The target was an EthD domain-containing protein from the bacterial family Sphingomonadaceae. Its site was a largely helical surface, where charged side chains lay among hydrophobic ones, with a loop at the edge. The binder was an antibody Fv, numbered here sequentially along each chain.

Target sequence: MIRMLFCLHRLPSLSLEEFQTYWLETHAPLVARHAPTIGLALYRQHHRLDDPVLGGLLKGRLADQPFDGVAELGWNSEADLLGSGHDPARRTANRELFEDEQRFIDLPRSPIFFARSHTIVGG

Starting design: VH: QVELVQSGAEVKKPGESLKISCKGSGYTFTLYPIGWVRQAPGKGLEWMGIIIPIVDIIRYSPSFQGQVTISADKSISTAYLQWSSLKASDTAMYYCATPDKSATYFEYWGQGTLVTVSS VL: DIALTQPASVSGSPGQSITISCTGTSSDVGNLNFLSWYQQHPGKAPKLMIYDVSRRPSGVSNRFSGSKSGNTASLTISGLQAEDEADYYCSSYVPKRSSYVFGGGTKLTVL

Predicted complex (target, then binder):
Amino acid sequence: MIRMLFCLHRLPSLSLEEFQTYWLETHAPLVARHAPTIGLALYRQHHRLDDPVLGGLLKGRLADQPFDGVAELGWNSEADLLGSGHDPARRTANRELFEDEQRFIDLPRSPIFFARSHTIVGG
Amino acid sequence: QVELVQSGAEVKKPGESLKISCKGSGYTFTLYPIGWVRQAPGKGLEWMGIIIPIVDIIRYSPSFQGQVTISADKSISTAYLQWSSLKASDTAMYYCATPDKSATYFEYWGQGTLVTVSS
Amino acid sequence: DIALTQPASVSGSPGQSITISCTGTSSDVGNLNFLSWYQQHPGKAPKLMIYDVSRRPSGVSNRFSGSKSGNTASLTISGLQAEDEADYYCSSYVPKRSSYVFGGGTKLTVL
């Protein structure tokens, strides 16, 4: 399965709670509705926890500012990801998803990349 | 085609319970939020709350929090609006509605359920 | 907290253009462009006329148009017809609370 990891920063105008609410309650249903059209087989949202106890466990890790969340998308094959060469429905779905992302995501600050996953423990 | 069909009109007395329904067809029910909107006689539209079945989330307007219960039965593609004890002020038309492409507006509306609460 | 203010009524003659305003009292309305307009004839469910400020659903006449300036949105009906006589509501999604708000409604009378 090919993964895509979208590491999100929220728009400056939104609180973390406002961002997380929009992402889960408005954007997620939209992704789910388009999933068959874009060949998507997996969609997970990883919401940043803002718990002081958990944050304390990370103090020794001198990382940059954390993302507000990470979207994890998966396709079973490159063929499912790419689709046919002339699929207007796929193009429309991708455009609608991109337009909605602009409503809550600071896109220039939000890195996105494809990945292959290797499960070492838990699987 | 997306279609929302609501249960029939109700005539009730104060203190009675009531559960009205909104059945969705022509689409995959769990992929779409279902909102509830009240309209008292001669008055405007009021948003009551929304259920988002795919993530199992329910949100209420502050005015209706604790006054009604919103629920759904995914197996029969049906959303519900429920009162444990009706008041005369609950007399209104109740609509269910759902978006098509974005959850930010209501494109499809049920026909409405008139609830009359009187002695 | 969040209110959308509409005039109680507007009127026009057949063939005229009229505009119905919807004014928000906070930045929640102006920042995200989630404003929509609904038409309601007596005894009928509301019908979506405009979404995302200015977009029309399929099957809605191009006589209906929407715009926004600052915290005020406008629905314009050109070439007014008798069947346009109805109540009109603006509505906004409110991301802060994953909620919605409706304006108080405007009765359009066609003279």
């Amino acid at each position: 399965m090919i993964r895509m990891l979208f590491c999100l920063h929220r728009l400056p105008s939104l609180s973390l709670e406002e961002f997380q609410t929009y992402w889960l309650e408005t954007h997620a249903p939209l992704v789910a509705r388009h999933a068959p059209t874009i060949g998507l087989a997996l969609y997970r949202q990883h919401h940043r926890l803002d718990d002081p106890v958990l944050g304390g466990l990370l103090k020794g890790r001198l990382a940059d500012q954390p993302f507000d969340g990470v979207a994890e998308l998966g396709w079973n094959s490159e063929a499912d990801l790419l689709g046919s060469g002339h699929d207007p429905a796929r193009r429309t779905a991708n455009r609608e998803l991109f337009e909605d992302e602009q409503r809550f995501i600071d896109l220039p600050r939000s890195p996105i990349f494809f990945a292959r996953s290797h499960t070492i423990v838990g699987g | 085609q997306v279609e929302l069909v609501q249960s029939g009109a109700e005539v009730k007395k104060p203190g009675e319970s009531l559960k009205i329904s909104c059945k969705g067809s022509g689409y995959t029910f769990t992929l779409y939020p279902i909102g509830w909107v009240r309209q008292a006689p001669g008055k405007g539209l009021e948003w009551m709350g929304i259920i988002i079945p795919i993530v199992d989330i329910i949100r209420y307007s502050p005015s209706f929090q604790g006054q009604v219960t919103i629920s759904a039965d995914k197996s029969i593609s049906t959303a519900y609006l429920q009162w444990s004890s009706l008041k005369a002020s609950d007399t209104a038309m109740y609509y269910c509605a759902t978006p098509d492409k974005s959850a930010t507006y209501f494109e499809y509306w049920g026909q409405g359920t008139l609830v009359t609460v009187s002695s | 907290d969040i209110a959308l203010t509409q005039p109680a009524s507007v009127s026009g003659s057949p063939g005229q253009s009229i505009t119905i305003s919807c004014t928000g009292t906070s930045s929640d309305v102006g920042n995200l462009n989630f404003l929509s307009w609904y038409q309601q004839h007596p005894g009928k469910a509301p019908k979506l006329m405009i979404y995302d400020v200015s977009r029309r659903p399929s099957g809605v006449s191009n006589r209906f148009s929407g715009s926004k300036s600052g915290n005020t949105a406008s629905l314009t009906i050109s070439g007014l017809q008798a069947e346009d006589e109805a109540d009109y509501y603006c509505s906004s999604y409110v991301p802060k609370r994953s909620s919605y708000v409706f304006g108080g409604g405007t009765k359009l009378t066609v003279l």

At the start, the heavy chain covered the target's helical stretch from Leu24 to Arg33, while the light chain met target Glu18, Tyr22, Glu25, Thr26 and Arg103. All structures were computed, and each change in binding reflects a prediction about the interface rather than a measurement. Each design made one edit to the parent, the best design up to that point.

## Design 1: heavy-chain I52R

With heavy-chain I52R applied, predicted binding fell sharply. In the parent, this CDR-H2 isoleucine rested against target Glu25. Arginine might seem a natural partner for glutamate, but the variant could not be placed reliably on the target, leaving no new contacts to interpret. A long, charged side chain may have fitted poorly among the loop's hydrophobic residues. Isoleucine was kept.

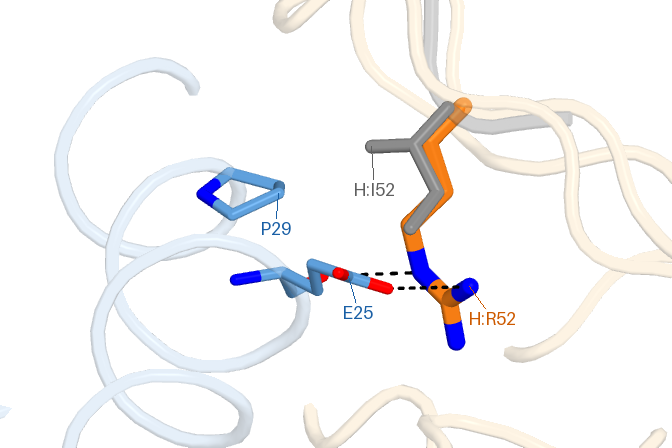
Heavy-chain I52R, with the old side chain in gray, the new one in orange, and target Glu25 and Pro29 in blue. Only one of the repeated predictions is pictured each time, with dashes for its possible hydrogen bonds; the text goes by what most predictions agree on, which may be fewer bonds.

## Design 2: heavy-chain L31V

When heavy-chain L31V was modeled, the complex was stabilized. Like leucine, valine at this CDR-H1 position lay against target Ala32 and Arg33 and made a backbone hydrogen bond to the arginine. Elsewhere, heavy-chain Pro33 gained contact with target Pro29, while heavy-chain Lys101 lost its backbone hydrogen bond to target Arg33 and its salt bridge to target Glu96. The shorter side chain may have let CDR-H1 settle closer to the helix. This design became the parent.

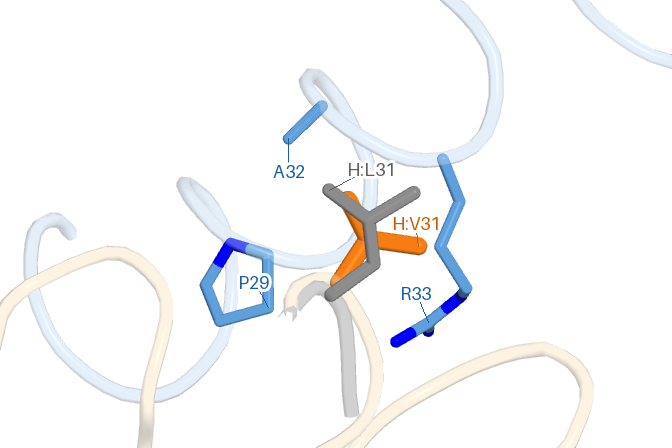
Heavy-chain L31V beside target Pro29, Ala32 and Arg33.

## Design 3: heavy-chain V31I

Following heavy-chain V31I, the antibody was predicted to bind less tightly. Isoleucine preserved the packing against target Ala32 and Arg33 and the backbone hydrogen bond, so the contacts did not explain the decline. Because isoleucine branches like valine but is as large as leucine, size was the likelier cause. Valine stayed.

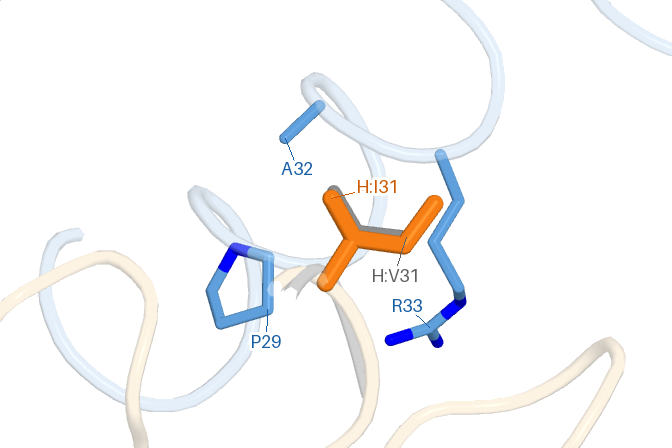
Heavy-chain V31I with target Pro29, Ala32 and Arg33.

## Design 4: light-chain P95A

For light-chain P95A, the computed verdict was steady binding. The CDR-L3 proline had only grazed target Glu18, Thr21 and Tyr22. Alanine settled against that tyrosine, and light-chain Tyr93 added packing against target Thr26. These adjustments apparently offered little net benefit, and the edit was not carried forward.

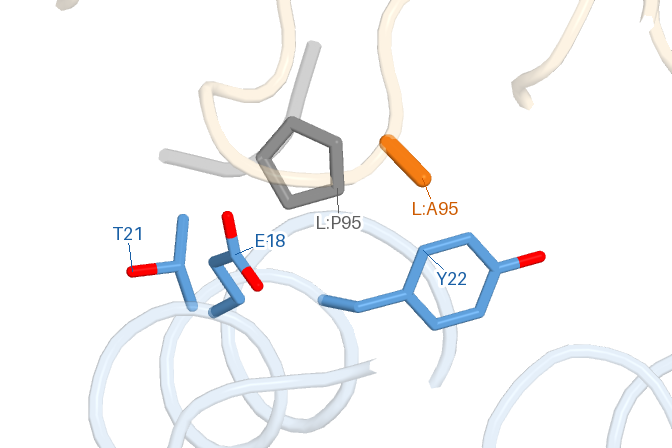
Light-chain P95A near target Glu18, Thr21 and Tyr22.

## Design 5: light-chain P95Y

With light-chain P95Y applied, predicted binding rose. Where proline had hardly reached the surface, tyrosine lay against target Leu14, Glu18 and Tyr22 and hydrogen-bonded to the backbone of target Arg103. A broad ring tipped with a hydroxyl can supply both kinds of interaction, which probably outweighed the lost contact between light-chain Phe34 and target Tyr22. This design became the parent.

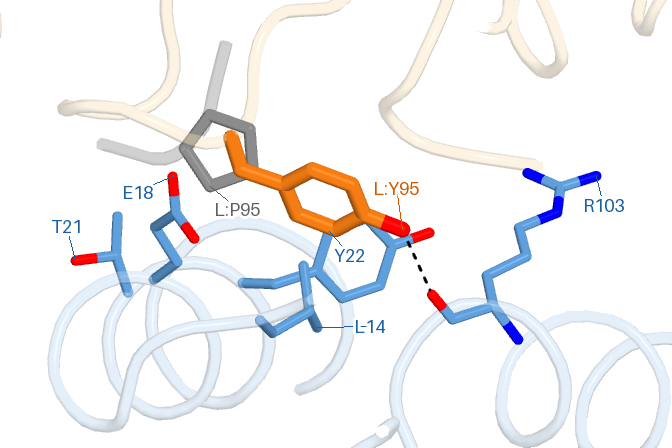
Light-chain P95Y among target Leu14, Glu18, Thr21, Tyr22 and Arg103.

## Design 6: light-chain D52E

When light-chain D52E was modeled, the complex was strongly destabilized. Either acid at this CDR-L2 position formed a salt bridge with target Arg103, but the surroundings differed. Heavy-chain Ser102 lost its hydrogen bond to that arginine, heavy-chain Thr104 left target Tyr22, and light-chain Arg55 lost its salt bridge to target Glu99. Heavy-chain Lys101 did regain its backbone hydrogen bond to target Arg33. Accommodating glutamate's extra methylene group probably disturbed the neighboring interactions, and aspartate was retained.

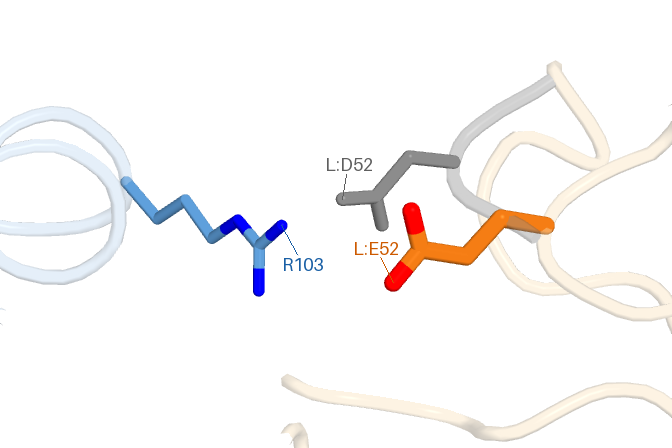
Light-chain D52E beside target Arg103.

## Design 7: heavy-chain A103P

Following heavy-chain A103P, the antibody was predicted to bind far more tightly. The CDR-H3 alanine had touched target Thr26, whereas proline reached both target Thr26 and target Asp100. Heavy-chain Asp100 also gained a salt bridge to target Arg33, and light-chain Tyr93 packed against target Thr26, although heavy-chain Thr104 lost contact with target Tyr22. Proline adds nonpolar surface and restricts the backbone, so it may have held the loop in a shape suited to the site. This design became the parent.

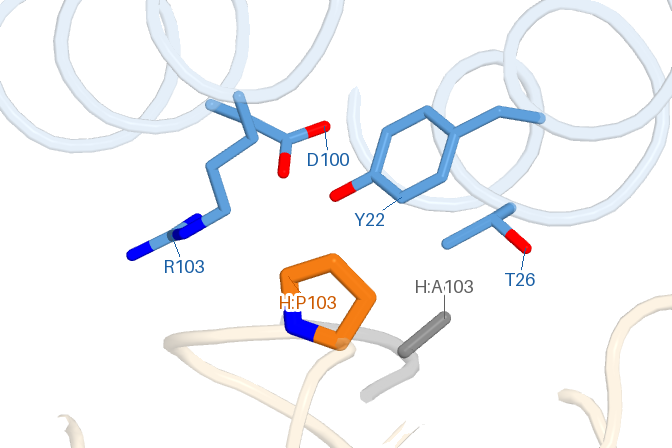
Heavy-chain A103P with target Tyr22, Thr26, Asp100 and Arg103.

## Design 8: light-chain Y93H

The computed verdict on light-chain Y93H was little change in binding. Histidine reproduced the CDR-L3 tyrosine's packing against target Tyr22 and Thr26 and its hydrogen bond to the threonine. Light-chain Arg55 came near the similarly charged target Arg103, without evident net cost. Either polar aromatic ring seemed adequate, and the parent kept tyrosine.

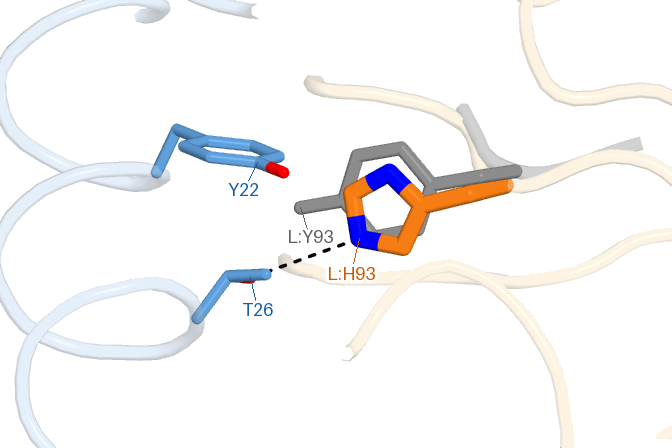
Light-chain Y93H beside target Tyr22 and Thr26.

## Design 9: light-chain D52T

Once light-chain D52T was applied, predicted binding went down. Aspartate's salt bridge to target Arg103 gave way to a glancing contact from the uncharged threonine. Packing was also lost between light-chain Tyr93 and target Thr26, and between light-chain Ser98 and target Glu25. Taken with the glutamate design, this suggested that the position needed both negative charge and short reach. The edit was dropped.

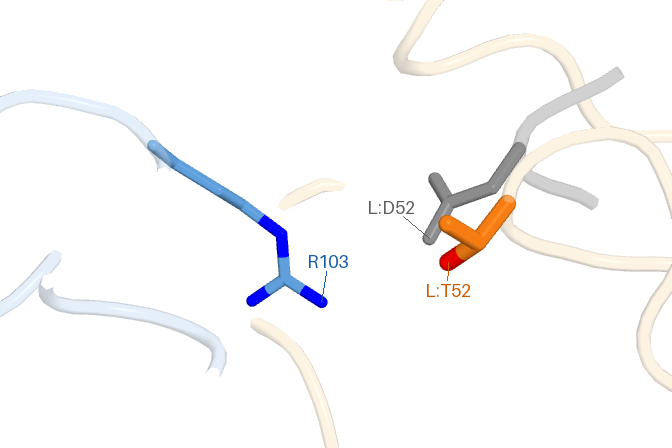
Light-chain D52T near target Arg103.

## Design 10: light-chain Y95R

Modeling light-chain Y95R gave a less stable complex. Arginine kept tyrosine's contacts with target Leu14, Tyr22 and the Arg103 backbone, and added a hydrogen bond to target Ser13. However, contact with target Glu18 passed to light-chain Lys96, and light-chain Ser98 lost both its hydrogen bond and its packing with target Glu25. A flexible side chain may have supported CDR-L3 less well than the ring. Tyrosine remained.

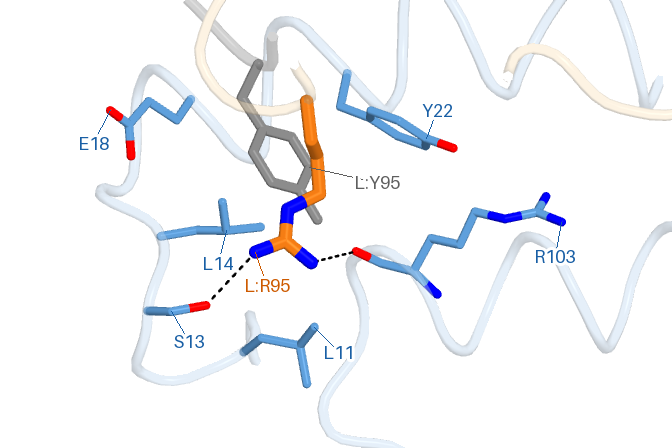
Light-chain Y95R among target Leu11, Ser13, Leu14, Glu18, Tyr22 and Arg103.

## Design 11: heavy-chain V31A

After heavy-chain V31A, the antibody was expected to bind about as tightly as the parent. Alanine still touched target Ala32 and Arg33 and kept the backbone hydrogen bond. A methyl group apparently sufficed, consistent with a preference for small residues here. The parent was unchanged.

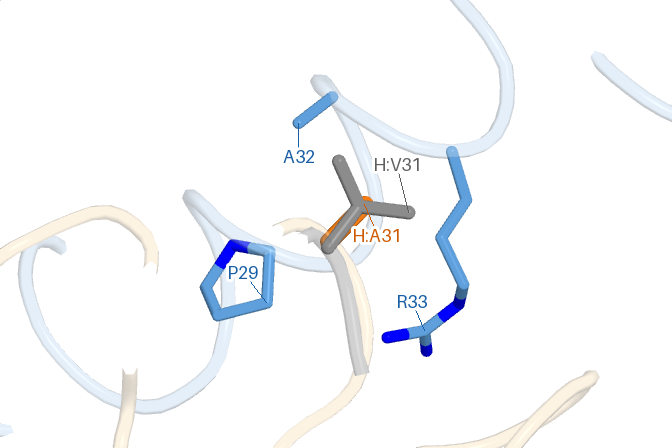
Heavy-chain V31A near target Pro29, Ala32 and Arg33.

## Design 12: heavy-chain I52N

For heavy-chain I52N, the computed verdict was much weaker binding. Asparagine exchanged isoleucine's packing against target Glu25 for a hydrogen bond to that residue's backbone. An amide must shed water to enter an interface, and the new bond probably repaid neither that cost nor the lost nonpolar contact. As with arginine, a polar replacement fared poorly, and isoleucine stayed.

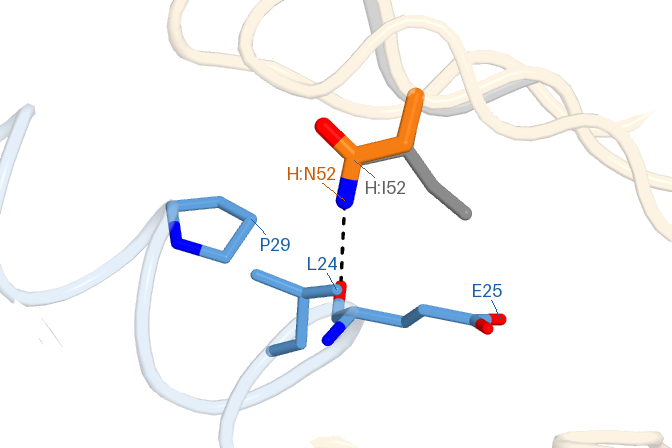
Heavy-chain I52N with target Leu24, Glu25 and Pro29.

## Design 13: light-chain Y95L

With light-chain Y95L applied, predicted binding declined. Leucine still lay against target Leu14 and Tyr22 but lacked tyrosine's contact with target Glu18 and its hydrogen bond to the target Arg103 backbone. Light-chain Lys96 gained contacts with target Ser13 and Glu18, while light-chain Ser98 disengaged from target Glu25 and light-chain Tyr93 lost its packing against target Thr26. Hydrophobicity alone thus seemed unable to replace tyrosine's shape and hydroxyl. The edit was not kept.

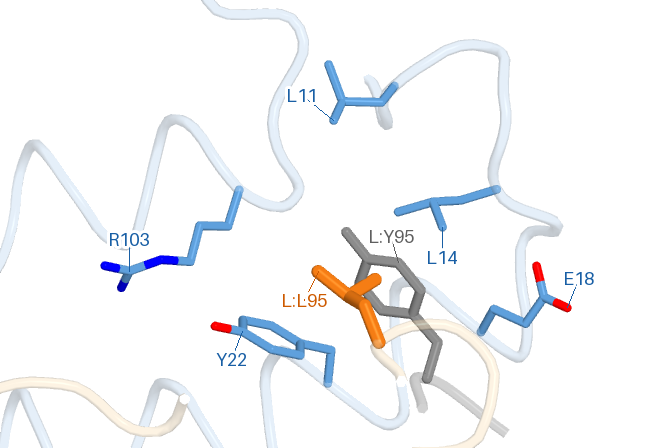
Light-chain Y95L among target Leu11, Leu14, Glu18, Tyr22 and Arg103.

## Design 14: heavy-chain Y32E

When heavy-chain Y32E was modeled, the complex was greatly destabilized. Glutamate kept the CDR-H1 tyrosine's contact with target Arg33 and added a salt bridge to it. Yet heavy-chain Val31 lost its backbone hydrogen bond to that arginine, and heavy-chain Lys101 and Ser102 lost their respective contacts with target Glu96 and Arg103. New light-chain contacts with target Glu18 and Tyr22 did not compensate. The aromatic ring may have positioned target Arg33 in a way that charge alone could not. Tyrosine was retained.

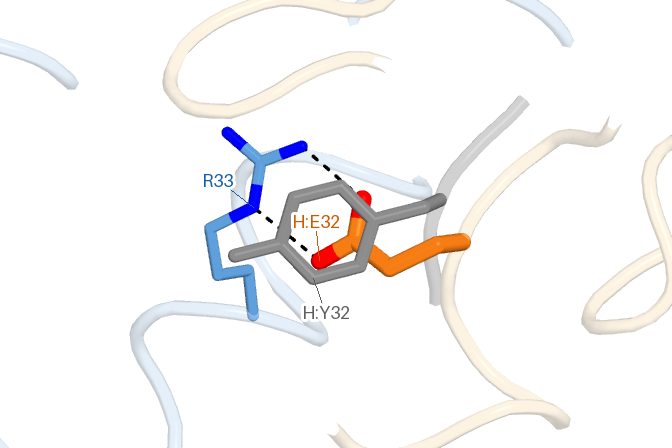
Heavy-chain Y32E beside target Arg33.

## What the predictions favored

The best of the series was design 7, which combined heavy-chain L31V and A103P with light-chain P95Y. Its interface was modeled with confidence, and its predicted binding was far stronger than that of the starting design.

Final design: VH: QVELVQSGAEVKKPGESLKISCKGSGYTFTVYPIGWVRQAPGKGLEWMGIIIPIVDIIRYSPSFQGQVTISADKSISTAYLQWSSLKASDTAMYYCATPDKSPTYFEYWGQGTLVTVSS VL: DIALTQPASVSGSPGQSITISCTGTSSDVGNLNFLSWYQQHPGKAPKLMIYDVSRRPSGVSNRFSGSKSGNTASLTISGLQAEDEADYYCSSYVYKRSSYVFGGGTKLTVL

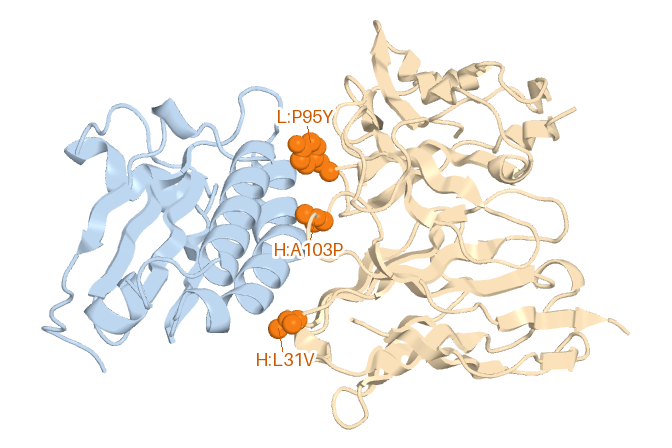
The whole final complex, with the target in pale blue, the binder in pale orange, and side chains that differ from the start as orange spheres.

On the heavy chain, the predictions favored hydrophobic Ile52 against target Glu25, a small residue at position 31 and aromatic Tyr32 beside target Arg33, and proline at position 103 against target Thr26 and Asp100. On the light chain, they favored short, acidic Asp52 opposite target Arg103, a hydrogen-bonding ring at position 93 beside target Thr26, and Tyr95 spanning target Leu14, Glu18, Tyr22 and the Arg103 backbone.

They disfavored leucine or isoleucine at heavy-chain position 31, a longer or neutral residue at light-chain position 52, and nonaromatic residues at light-chain position 95. They also argued against trading the packing of heavy-chain Ile52 or Tyr32 for polar interactions, even where an opposite charge on the target seemed to invite the exchange.